The starting design is an antibody Fv against a DUF982 domain-containing protein from Mesorhizobium.

Starting design: VH: QVQLVQSGAEVKKPGASVKVSCKASGYTFSSYVINWVRQAPGQGLEWMGYIARIGGVTIYAQKVQGRVTMTADTSTSTAYMDLRSLRSDDTAVYYCARAASRKSPASLGVWGQGTTVTVSS VL: DIVMTQTPLSLSVTPGQPASISCKSSQSLLFSDGNTSLYWYLQKPGQPPQLLIYEVSNRASGVPDRFSGSGSGTDFTLKISRVEAEDVGIYYCMQAVQLPLTFGQGTKVEIK

Target: MLRRRFNRTCLSPHDLDICERVFDQVCADEQLDPLDPDTEILAVMVVAIFRNAHTSERELLEAVRSRRQKVAGTAH

The two are predicted to dock like this:
């Protein structure tokens, strides 16, 4: 049985609250101003990840951090 | 002291647009989603959509999809609802509302006073 | 869309007597966190709606204890133990388990 990859109606007010808490946490972690237009891309990504997989707050935060996390390049 | 104060009544002709404002005070504006709900004369309540505080993410009710734009200006703590291509059945009182608290995020606990929009030929 | 059906649509009550309003949803309102996303509002004449009850049975701040909510799944009830003149208006139930948010048709409560 094939499972749907996303749910276009999954953003109930409860779901949105999860997304907003994760967005706020990532902004705090990265010292981003959540009111800055430049953080809109992060907000869109958080919502997109949530809509494509039903995840808990913890799993969503982990997925978003994984996509945001970068290791600074090291030259020898 | 938490308040949502809306712009004044509007009279419009079919095909025009209306932009209703909702100014928030008494709380951190970016901490709450703003919902828009309308009520046609003598009718019940109809949810129109919301604008999330994260990056201006918006969700609209299907009935108004394509005709509505919801925005927010965080520097003035004001939300806006712009409804285009007005029809007579858009005649209603338009409310903005937010949750009562973050612990009841799906509630509509604080309401603006309402903005009457009349669409007549 | 989840359809919310209220009964009765109109209710005339002698002051001091109880009132009961039924709300039935077309689908379960149980959310994945174990809470039930059912809300009650009162719209007094000439005013915006005001929240009375959140998540079935919790009174909003400042709401008198003569208001109580109960129910589960798809069947919910708002009770007013002793109706007062200030309780006049239209009562709405609302679900927020999924979008769009949907309201019942309203129950007009009047004093006779």
């Amino acid at each position: 049985m094939l499972r749907r990859r996303f749910n276009r109606t999954c953003l109930s007010p409860h779901d949105l609250d999860i997304c907003e808490r994760v967005f706020d946490q990532v902004c705090a972690d990265e010292q981003l101003d959540p009111l800055d237009p430049d953080t809109e891309i992060l907000a869109v990504m958080v919502v997109a990840i949530f809509r494509n997989a039903h995840t808990s707050e913890r799993e969503l935060l982990e997925a978003v951090r994984s996509r945001r996390q970068k290791v600074a390049g090291t030259a020898h | 002291q938490v308040q949502l104060v809306q712009s004044g009544a509007e009279v419009k002709k079919p095909g025009a647009s209306v932009k209703v404002s909702c100014k928030a005070s008494g709380y951190t504006f970016s901490s709450y989603v703003i919902n828009w709900v309308r009520q046609a004369p003598g009718q019940g309540l109809e949810w129109m959509g919301y604008i999330a505080r994260i990056g201006g993410v918006t969700i609209y009710a299907q009935k108004v999809q394509g005709r509505v734009t919801m925005t927010a200006d965080t520097s003035t703590s004001t939300a806006y609802m712009d409804l285009r291509s007005l029809r007579s059945d858009d005649t209603a009182v338009y409310y903005c509302a937010r949750a009562a608290s973050r612990k009841s995020p799906a509630s509509l606990g604080v309401w603006g006073q309402g903005t009457t929009v009349t669409v007549s030929s | 869309d989840i359809v919310m059906t209220q009964t009765p649509l109109s209710l005339s009550v002698t002051p001091g007597q109880p009132a009961s309003i039924s709300c039935k949803s077309s689908q379960s309102l149980l959310f994945s966190d174990g809470n039930t996303s059912l809300y009650w509002y009162l719209q007094k004449p000439g005013q915006p709606p005001q929240l009375l009850i959140y998540e079935v049975s919790n009174r909003a701040s400042g709401v008198p204890d003569r208001f109580s909510g109960s129910g589960s799944g798809t069947d919910f009830t708002l009770k007013i133990s002793r109706v007062e003149a200030e309780d006049v208006g239209i009562y709405y139930c609302m679900q927020a388990v999924q979008l769009p948010l949907t309201f019942g048709q309203g129950t007009k409560v009047e004093i006779k």

Every structure and every effect on binding here is a computed prediction, not a measurement. Numbering is sequential along each chain. Binder residues are marked VH or VL, and unmarked residues belong to the target.

The Fv sits on a largely helical surface. VH Tyr50, Ala52, Ile54 and Val57 cover a hydrophobic patch that includes Leu16, Phe23, Ala43 and Val47. Beside it, VH Arg53 pairs with Glu20 and Asp24, and VH Arg102 with Asp17. The VL loops meet the stretch from Leu11 to His14.

## Mutant 1

VH Ile54Lys is paired with VL Gln98Asp. The isoleucine lies against Cys19, Glu20, Phe23, Ala43 and Val47, while the glutamine grazes Ser12.

The mutant ranks higher and becomes the incumbent. The lysine keeps Phe23 and Ala43, the aspartate has no lasting contact, and the VH Gly55 backbone gains a hydrogen bond to Glu40. Lysine may suit this border, offering a hydrocarbon stem to the patch and a positive tip to its acidic surroundings.

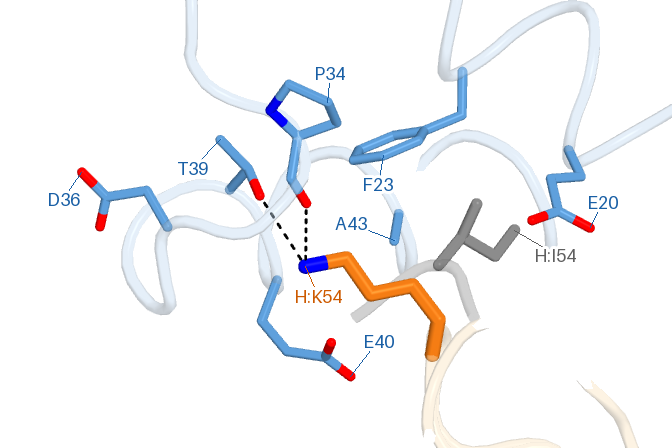
VH Ile54Lys near Glu20, Phe23, Glu40 and Ala43, with the old side chain gray, the new one orange and target residues blue. In every panel, a dashed line is a polar contact in that particular model; only those that persist from model to model count as bonds in the text.

## Mutant 2

VH Ser31Asp and VL Glu55Ser alter residues that only brush Glu20 and His14, respectively.

Predicted affinity is far lower, and no reliable pose emerges. An added carboxylate near Glu20 could be repelled, although the VL substitution may also contribute.

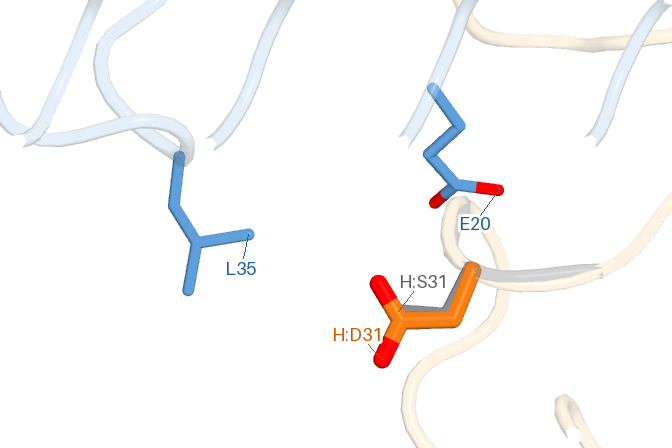
VH Ser31Asp laid onto the earlier pose, with Glu20 and Leu35.

## Mutant 3

VH Tyr50Trp enlarges a CDR-H2 residue that hydrogen-bonds to the Leu11 backbone and rests on Leu16. VL Ala96Gly trims one that skims Ser12, Pro13 and His14.

The pair is predicted to be strongly deleterious, leaving the binding mode uncertain. Tryptophan lacks the tyrosine hydroxyl and may not fit, while glycine could loosen CDR-L3.

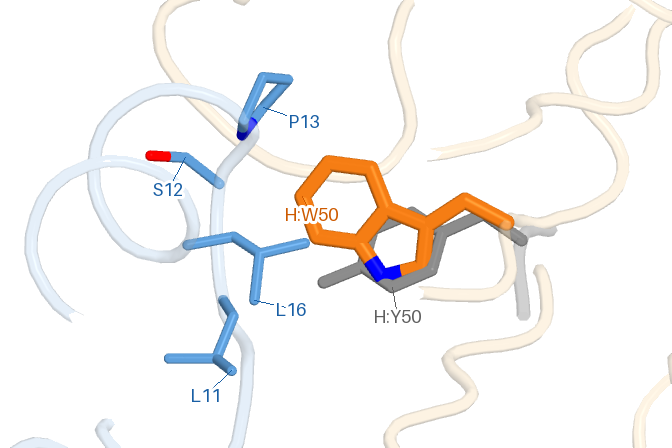
VH Tyr50Trp beside Leu11, Ser12, Pro13 and Leu16.

## Mutant 4

VH receives Ser30Arg, Gly55Thr and Pro105His, one in each CDR. The serine hardly reaches Leu35, the glycine backbone bonds to Glu40, and the proline leans on Asp17.

The modelled interface improves, and all three carry forward. VH Arg30 lies against Pro37 and forms a salt bridge with Glu40, and VH Thr55 covers Ala43 and Val47. VH His105 hydrogen-bonds to Asp17 while touching Pro13, Leu16 and Glu20. Each plausibly complements its part of the surface, but this mutant cannot divide the credit.

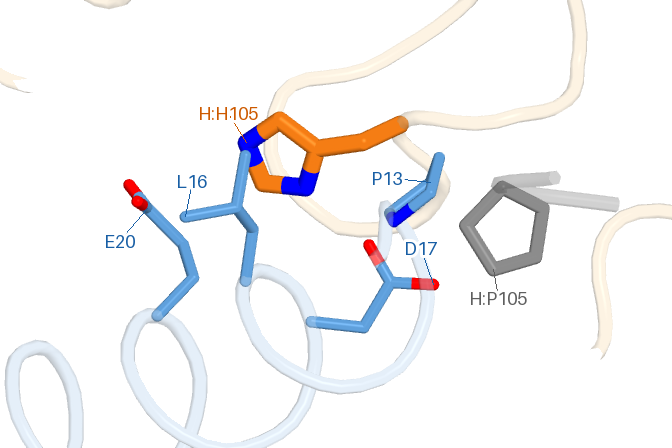
VH Pro105His among Pro13, Leu16, Asp17 and Glu20.

## Mutant 5

VH His105Phe replaces the histidine bonded to Asp17, and VL Phe31Asp replaces a ring resting on His14.

This mutant ranks far lower and cannot be placed with confidence. Phenylalanine offers no side-chain hydrogen bond to Asp17, and aspartate gives His14 no aromatic surface, so either loss could be responsible.

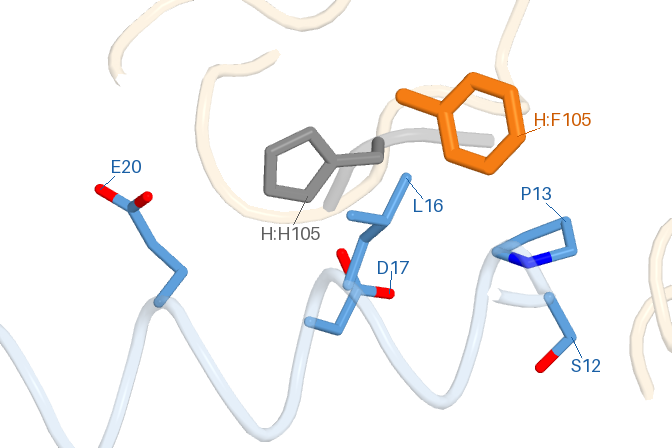
VH His105Phe with Pro13, Leu16, Asp17 and Glu20.

## Mutant 6

VH Arg102Gly, VH Ala106Trp and VL Leu101Phe come together. In the incumbent, the arginine pairs with Glu20 and Asp24 and touches Leu35, while the other two contact Pro13.

The set is predicted to weaken binding, and the pose shifts. The glycine makes no stable contact. Both new rings keep Pro13, and the tryptophan adds Leu16 and a hydrogen bond to Asp17. The lost charge may outweigh these additions, or the bulkier rings may displace the Fv.

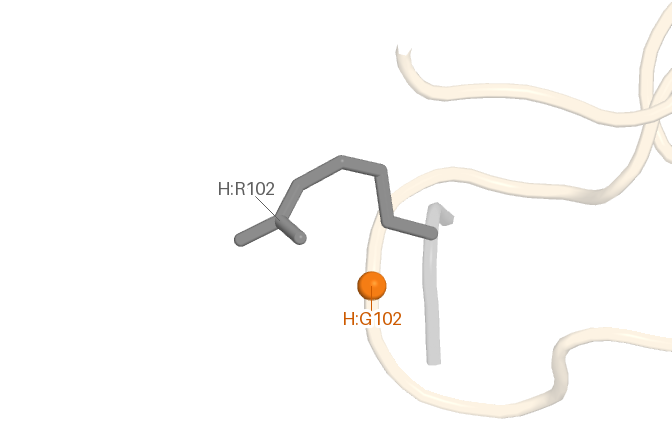
VH Arg102Gly, with the old binder laid onto the new pose and no target residue near enough to draw.

## Mutant 7

VL Asp98Gln restores the starting residue at a CDR-L3 position with no persistent target contact.

Predicted affinity is higher, making this the incumbent. The glutamine does not engage the target either, so contacts do not explain the gain. Removing a negative charge may help against an acidic site. The result also suggests that VH Ile54Lys drove the gain in mutant 1.

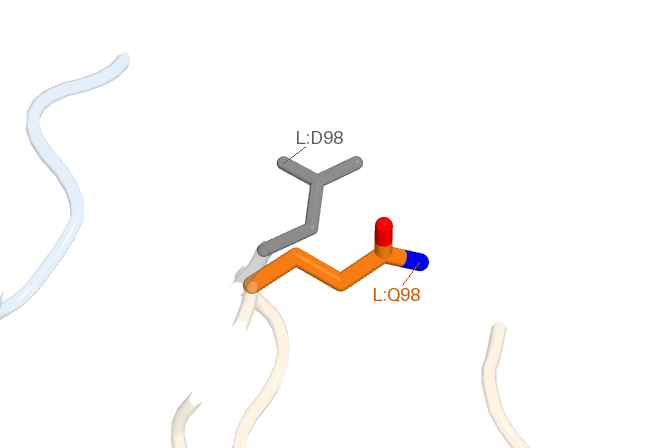
VL Asp98Gln, with no target residue close enough to show.

## Mutant 8

VH Thr28Asp changes a residue at the fringe of Leu35, and VL Ser37Met changes one that hydrogen-bonds to His14.

The modelled interface deteriorates sharply. The aspartate remains peripheral, the methionine touches His14 without bonding to it, and VH His105 loses a hydrogen bond to Asp17. Crowding at His14 and the extra negative charge are both possible causes.

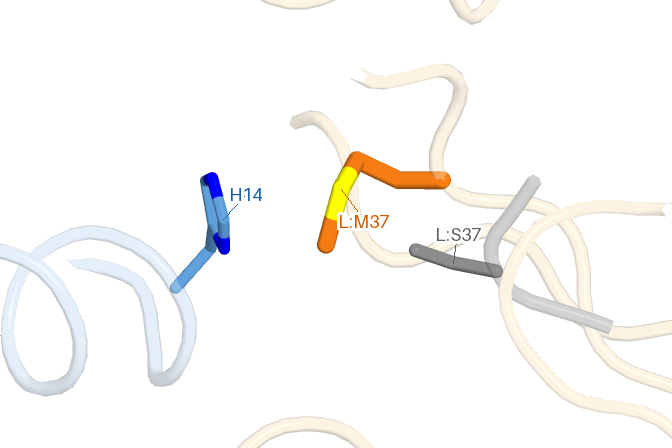
VL Ser37Met next to His14.

## Mutant 9

VH Tyr50Trp and VH His105Phe are combined with VL Leu99Val. The tyrosine bonds to the Leu11 backbone, the histidine bonds to Asp17, and the leucine lies along Cys10, Ser12 and Pro13.

Binding is predicted to be much weaker, with no dependable pose. Both VH substitutions remove a hydrogen-bonding group and have appeared in other low-ranking mutants, which casts suspicion on them without isolating either.

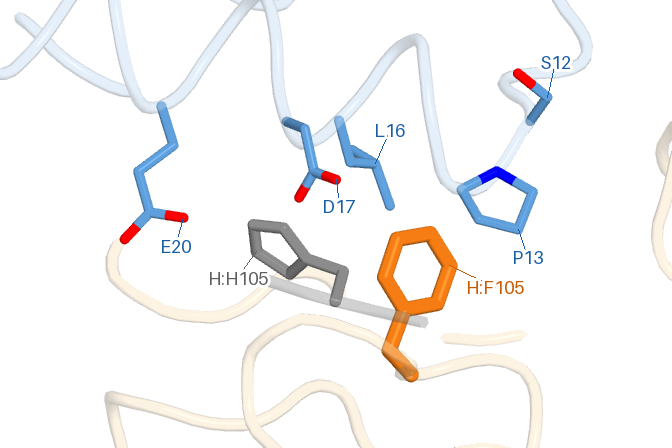
VH His105Phe facing Ser12, Pro13, Leu16, Asp17 and Glu20.

## Mutant 10

VH takes Thr55Glu, Arg102Gly and Ser104Asp. The threonine sits on Ala43 and Val47, the arginine bridges Glu20 and Asp24, and the serine just reaches Asp17.

The combination ranks far below the incumbent, and its placement is unresolved. Removing a cation and adding two carboxylates probably sets up repulsion from the acidic helix. Glutamate also seems a poor match for a nonpolar patch.

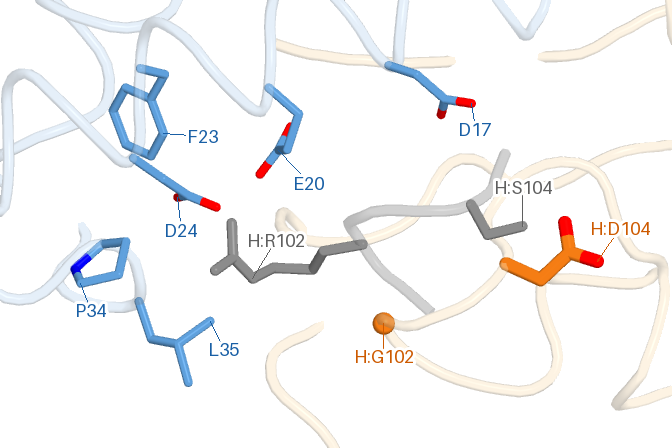
VH Arg102Gly and VH Ser104Asp laid onto the earlier pose, near Asp17, Glu20, Asp24 and Leu35.

## Mutant 11

VH Arg30Ser alone reverts the CDR-H1 residue that contacts Pro37 and pairs with Glu40.

Predicted affinity falls steeply, and no convincing pose remains. This isolates the arginine as important to the incumbent, probably because its long, charged side chain anchors that edge of the interface at Glu40.

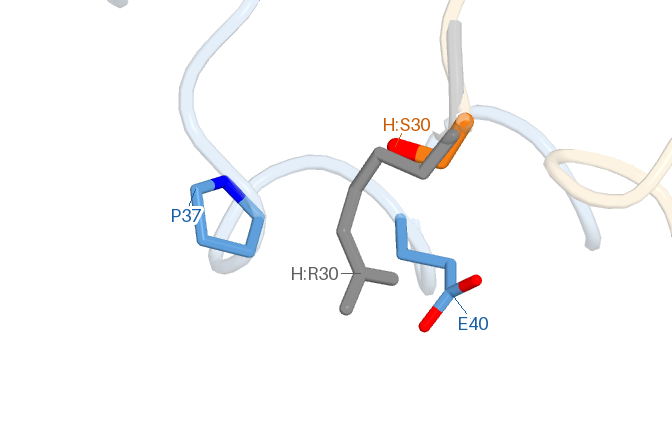
VH Arg30Ser laid onto the earlier pose, beside Pro37 and Glu40.

## Mutant 12

The substitutions are VH Thr28Tyr, VH Val57Ile and VL Ala96Gly. The valine touches Leu11, while the threonine only grazes Leu35, and the alanine Pro13 and His14.

Together they are predicted to be deleterious. The tyrosine settles on Leu35, the isoleucine meets Val47, and the glycine stays marginal. Elsewhere, VH Arg53 loses its salt bridge with Glu40 and VH Arg30 leaves Pro37, though VL Asp33 gains a salt bridge with Arg21. This mixed exchange gives no clear explanation.

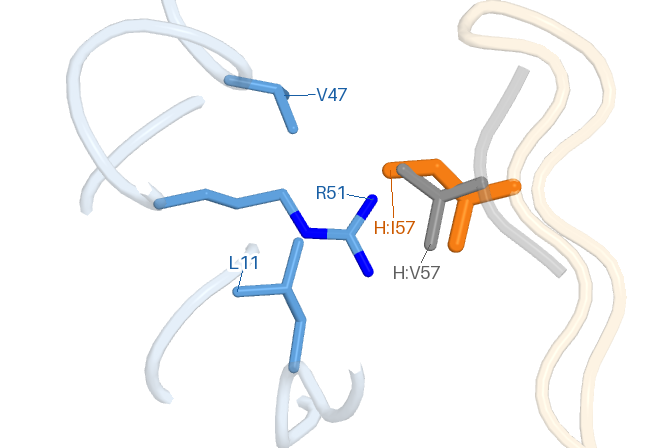
VH Val57Ile with Leu11, Val47 and Arg51.

## Mutant 13

VH His105Ser shrinks a residue that bonds to Asp17 and contacts Pro13, Leu16 and Glu20. VL Leu99Phe enlarges one lying on Cys10, Ser12 and Pro13.

The mutant ranks lower. Serine keeps the hydrogen bonds to Asp17 but loses the ring's packing. The phenylalanine spreads onto Leu11 and Leu16, and VH Tyr50 loses its bond to the Leu11 backbone. Hydrogen bonding alone may be insufficient at VH 105, or the larger VL residue may disturb the tyrosine.

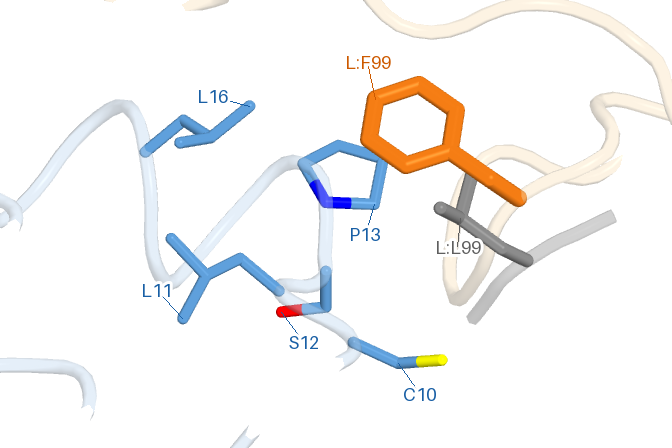
VL Leu99Phe against Cys10, Leu11, Ser12, Pro13 and Leu16.

## Mutant 14

VL Ser37Gly removes the CDR-L1 hydroxyl that bonds to His14.

The substitution is predicted to be neutral, and the incumbent stays. Glycine has no sustained contact, but VL Asp33 picks up a hydrogen bond to His14, which may compensate. Loss of the serine is therefore unlikely to explain mutant 8 by itself.

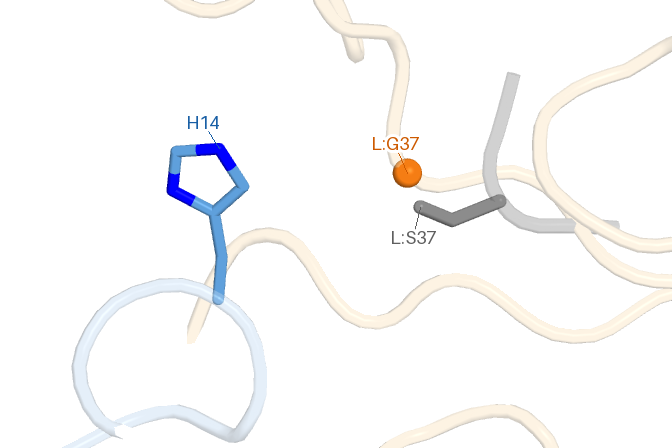
VL Ser37Gly beside His14.

## Mutant 15

VH Thr55Phe and VH Ile59Asp both alter CDR-H2. The threonine contacts Ala43 and Val47, and the isoleucine contacts Cys10.

The pair is predicted to strengthen binding greatly and becomes the incumbent. The phenylalanine keeps Ala43 and Val47 and extends to Cys19 and Glu20. The aspartate retains Cys10 and adds a hydrogen bond to the Leu11 backbone. Nearby, VH Ala52 and VH Lys54 regain Leu16 and Phe23, respectively. Fuller coverage of the hydrophobic patch and the new backbone bond may both contribute.

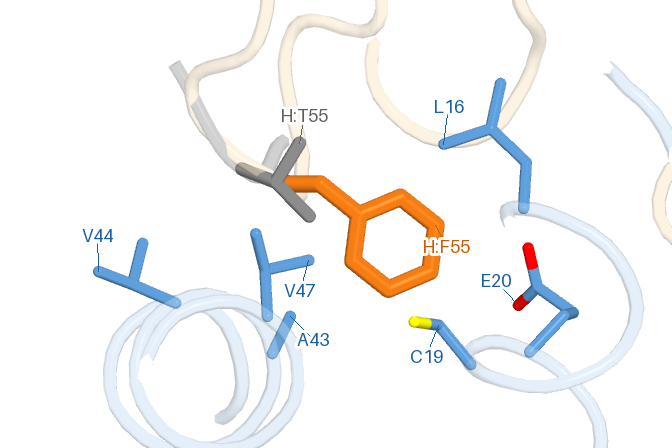
VH Thr55Phe among Leu16, Cys19, Glu20, Ala43, Val44 and Val47.

## The best design and what the predictions favor

Mutant 15 is the best overall, ranking far above the start with a confidently modelled interface. It carries VH Ser30Arg, Ile54Lys, Gly55Phe, Ile59Asp and Pro105His, with VL unchanged.

Final design: VH: QVQLVQSGAEVKKPGASVKVSCKASGYTFRSYVINWVRQAPGQGLEWMGYIARKFGVTDYAQKVQGRVTMTADTSTSTAYMDLRSLRSDDTAVYYCARAASRKSHASLGVWGQGTTVTVSS VL: DIVMTQTPLSLSVTPGQPASISCKSSQSLLFSDGNTSLYWYLQKPGQPPQLLIYEVSNRASGVPDRFSGSGSGTDFTLKISRVEAEDVGIYYCMQAVQLPLTFGQGTKVEIK

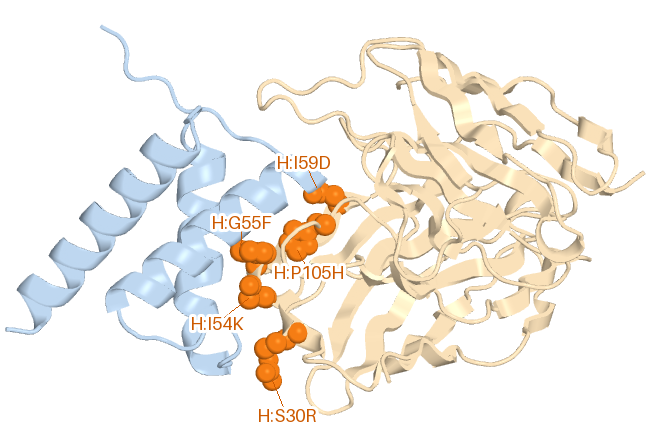
The final complex, with the target pale blue, the binder pale orange and side chains that differ from the start as orange spheres.

The predictions favor a hydrophobic center bordered by positive charge. An aromatic ring at VH 55 covers Cys19, Ala43 and Val47, while VH Arg30, Arg53, Lys54, Arg102 and Lys103 meet the acidic rim of Glu20, Asp24 and Glu40. They also favor histidine at VH 105, combining packing with hydrogen bonds, and VH Tyr50 and Asp59 as partners for the Leu11 backbone. Nonpolar VL Phe31, Leu99 and Leu101 cover Leu11 through His14.

The support is most direct for arginine at VH 30 and for glutamine over aspartate at VL 98, since the other preferences rest on combined substitutions or modelled contacts. With that caveat, the predictions argue against removing the arginines at VH 30 and 102, adding carboxylates that face the acidic rim, or enlarging VH Tyr50, VH Ala106 and the VL side chains around Pro13 and His14.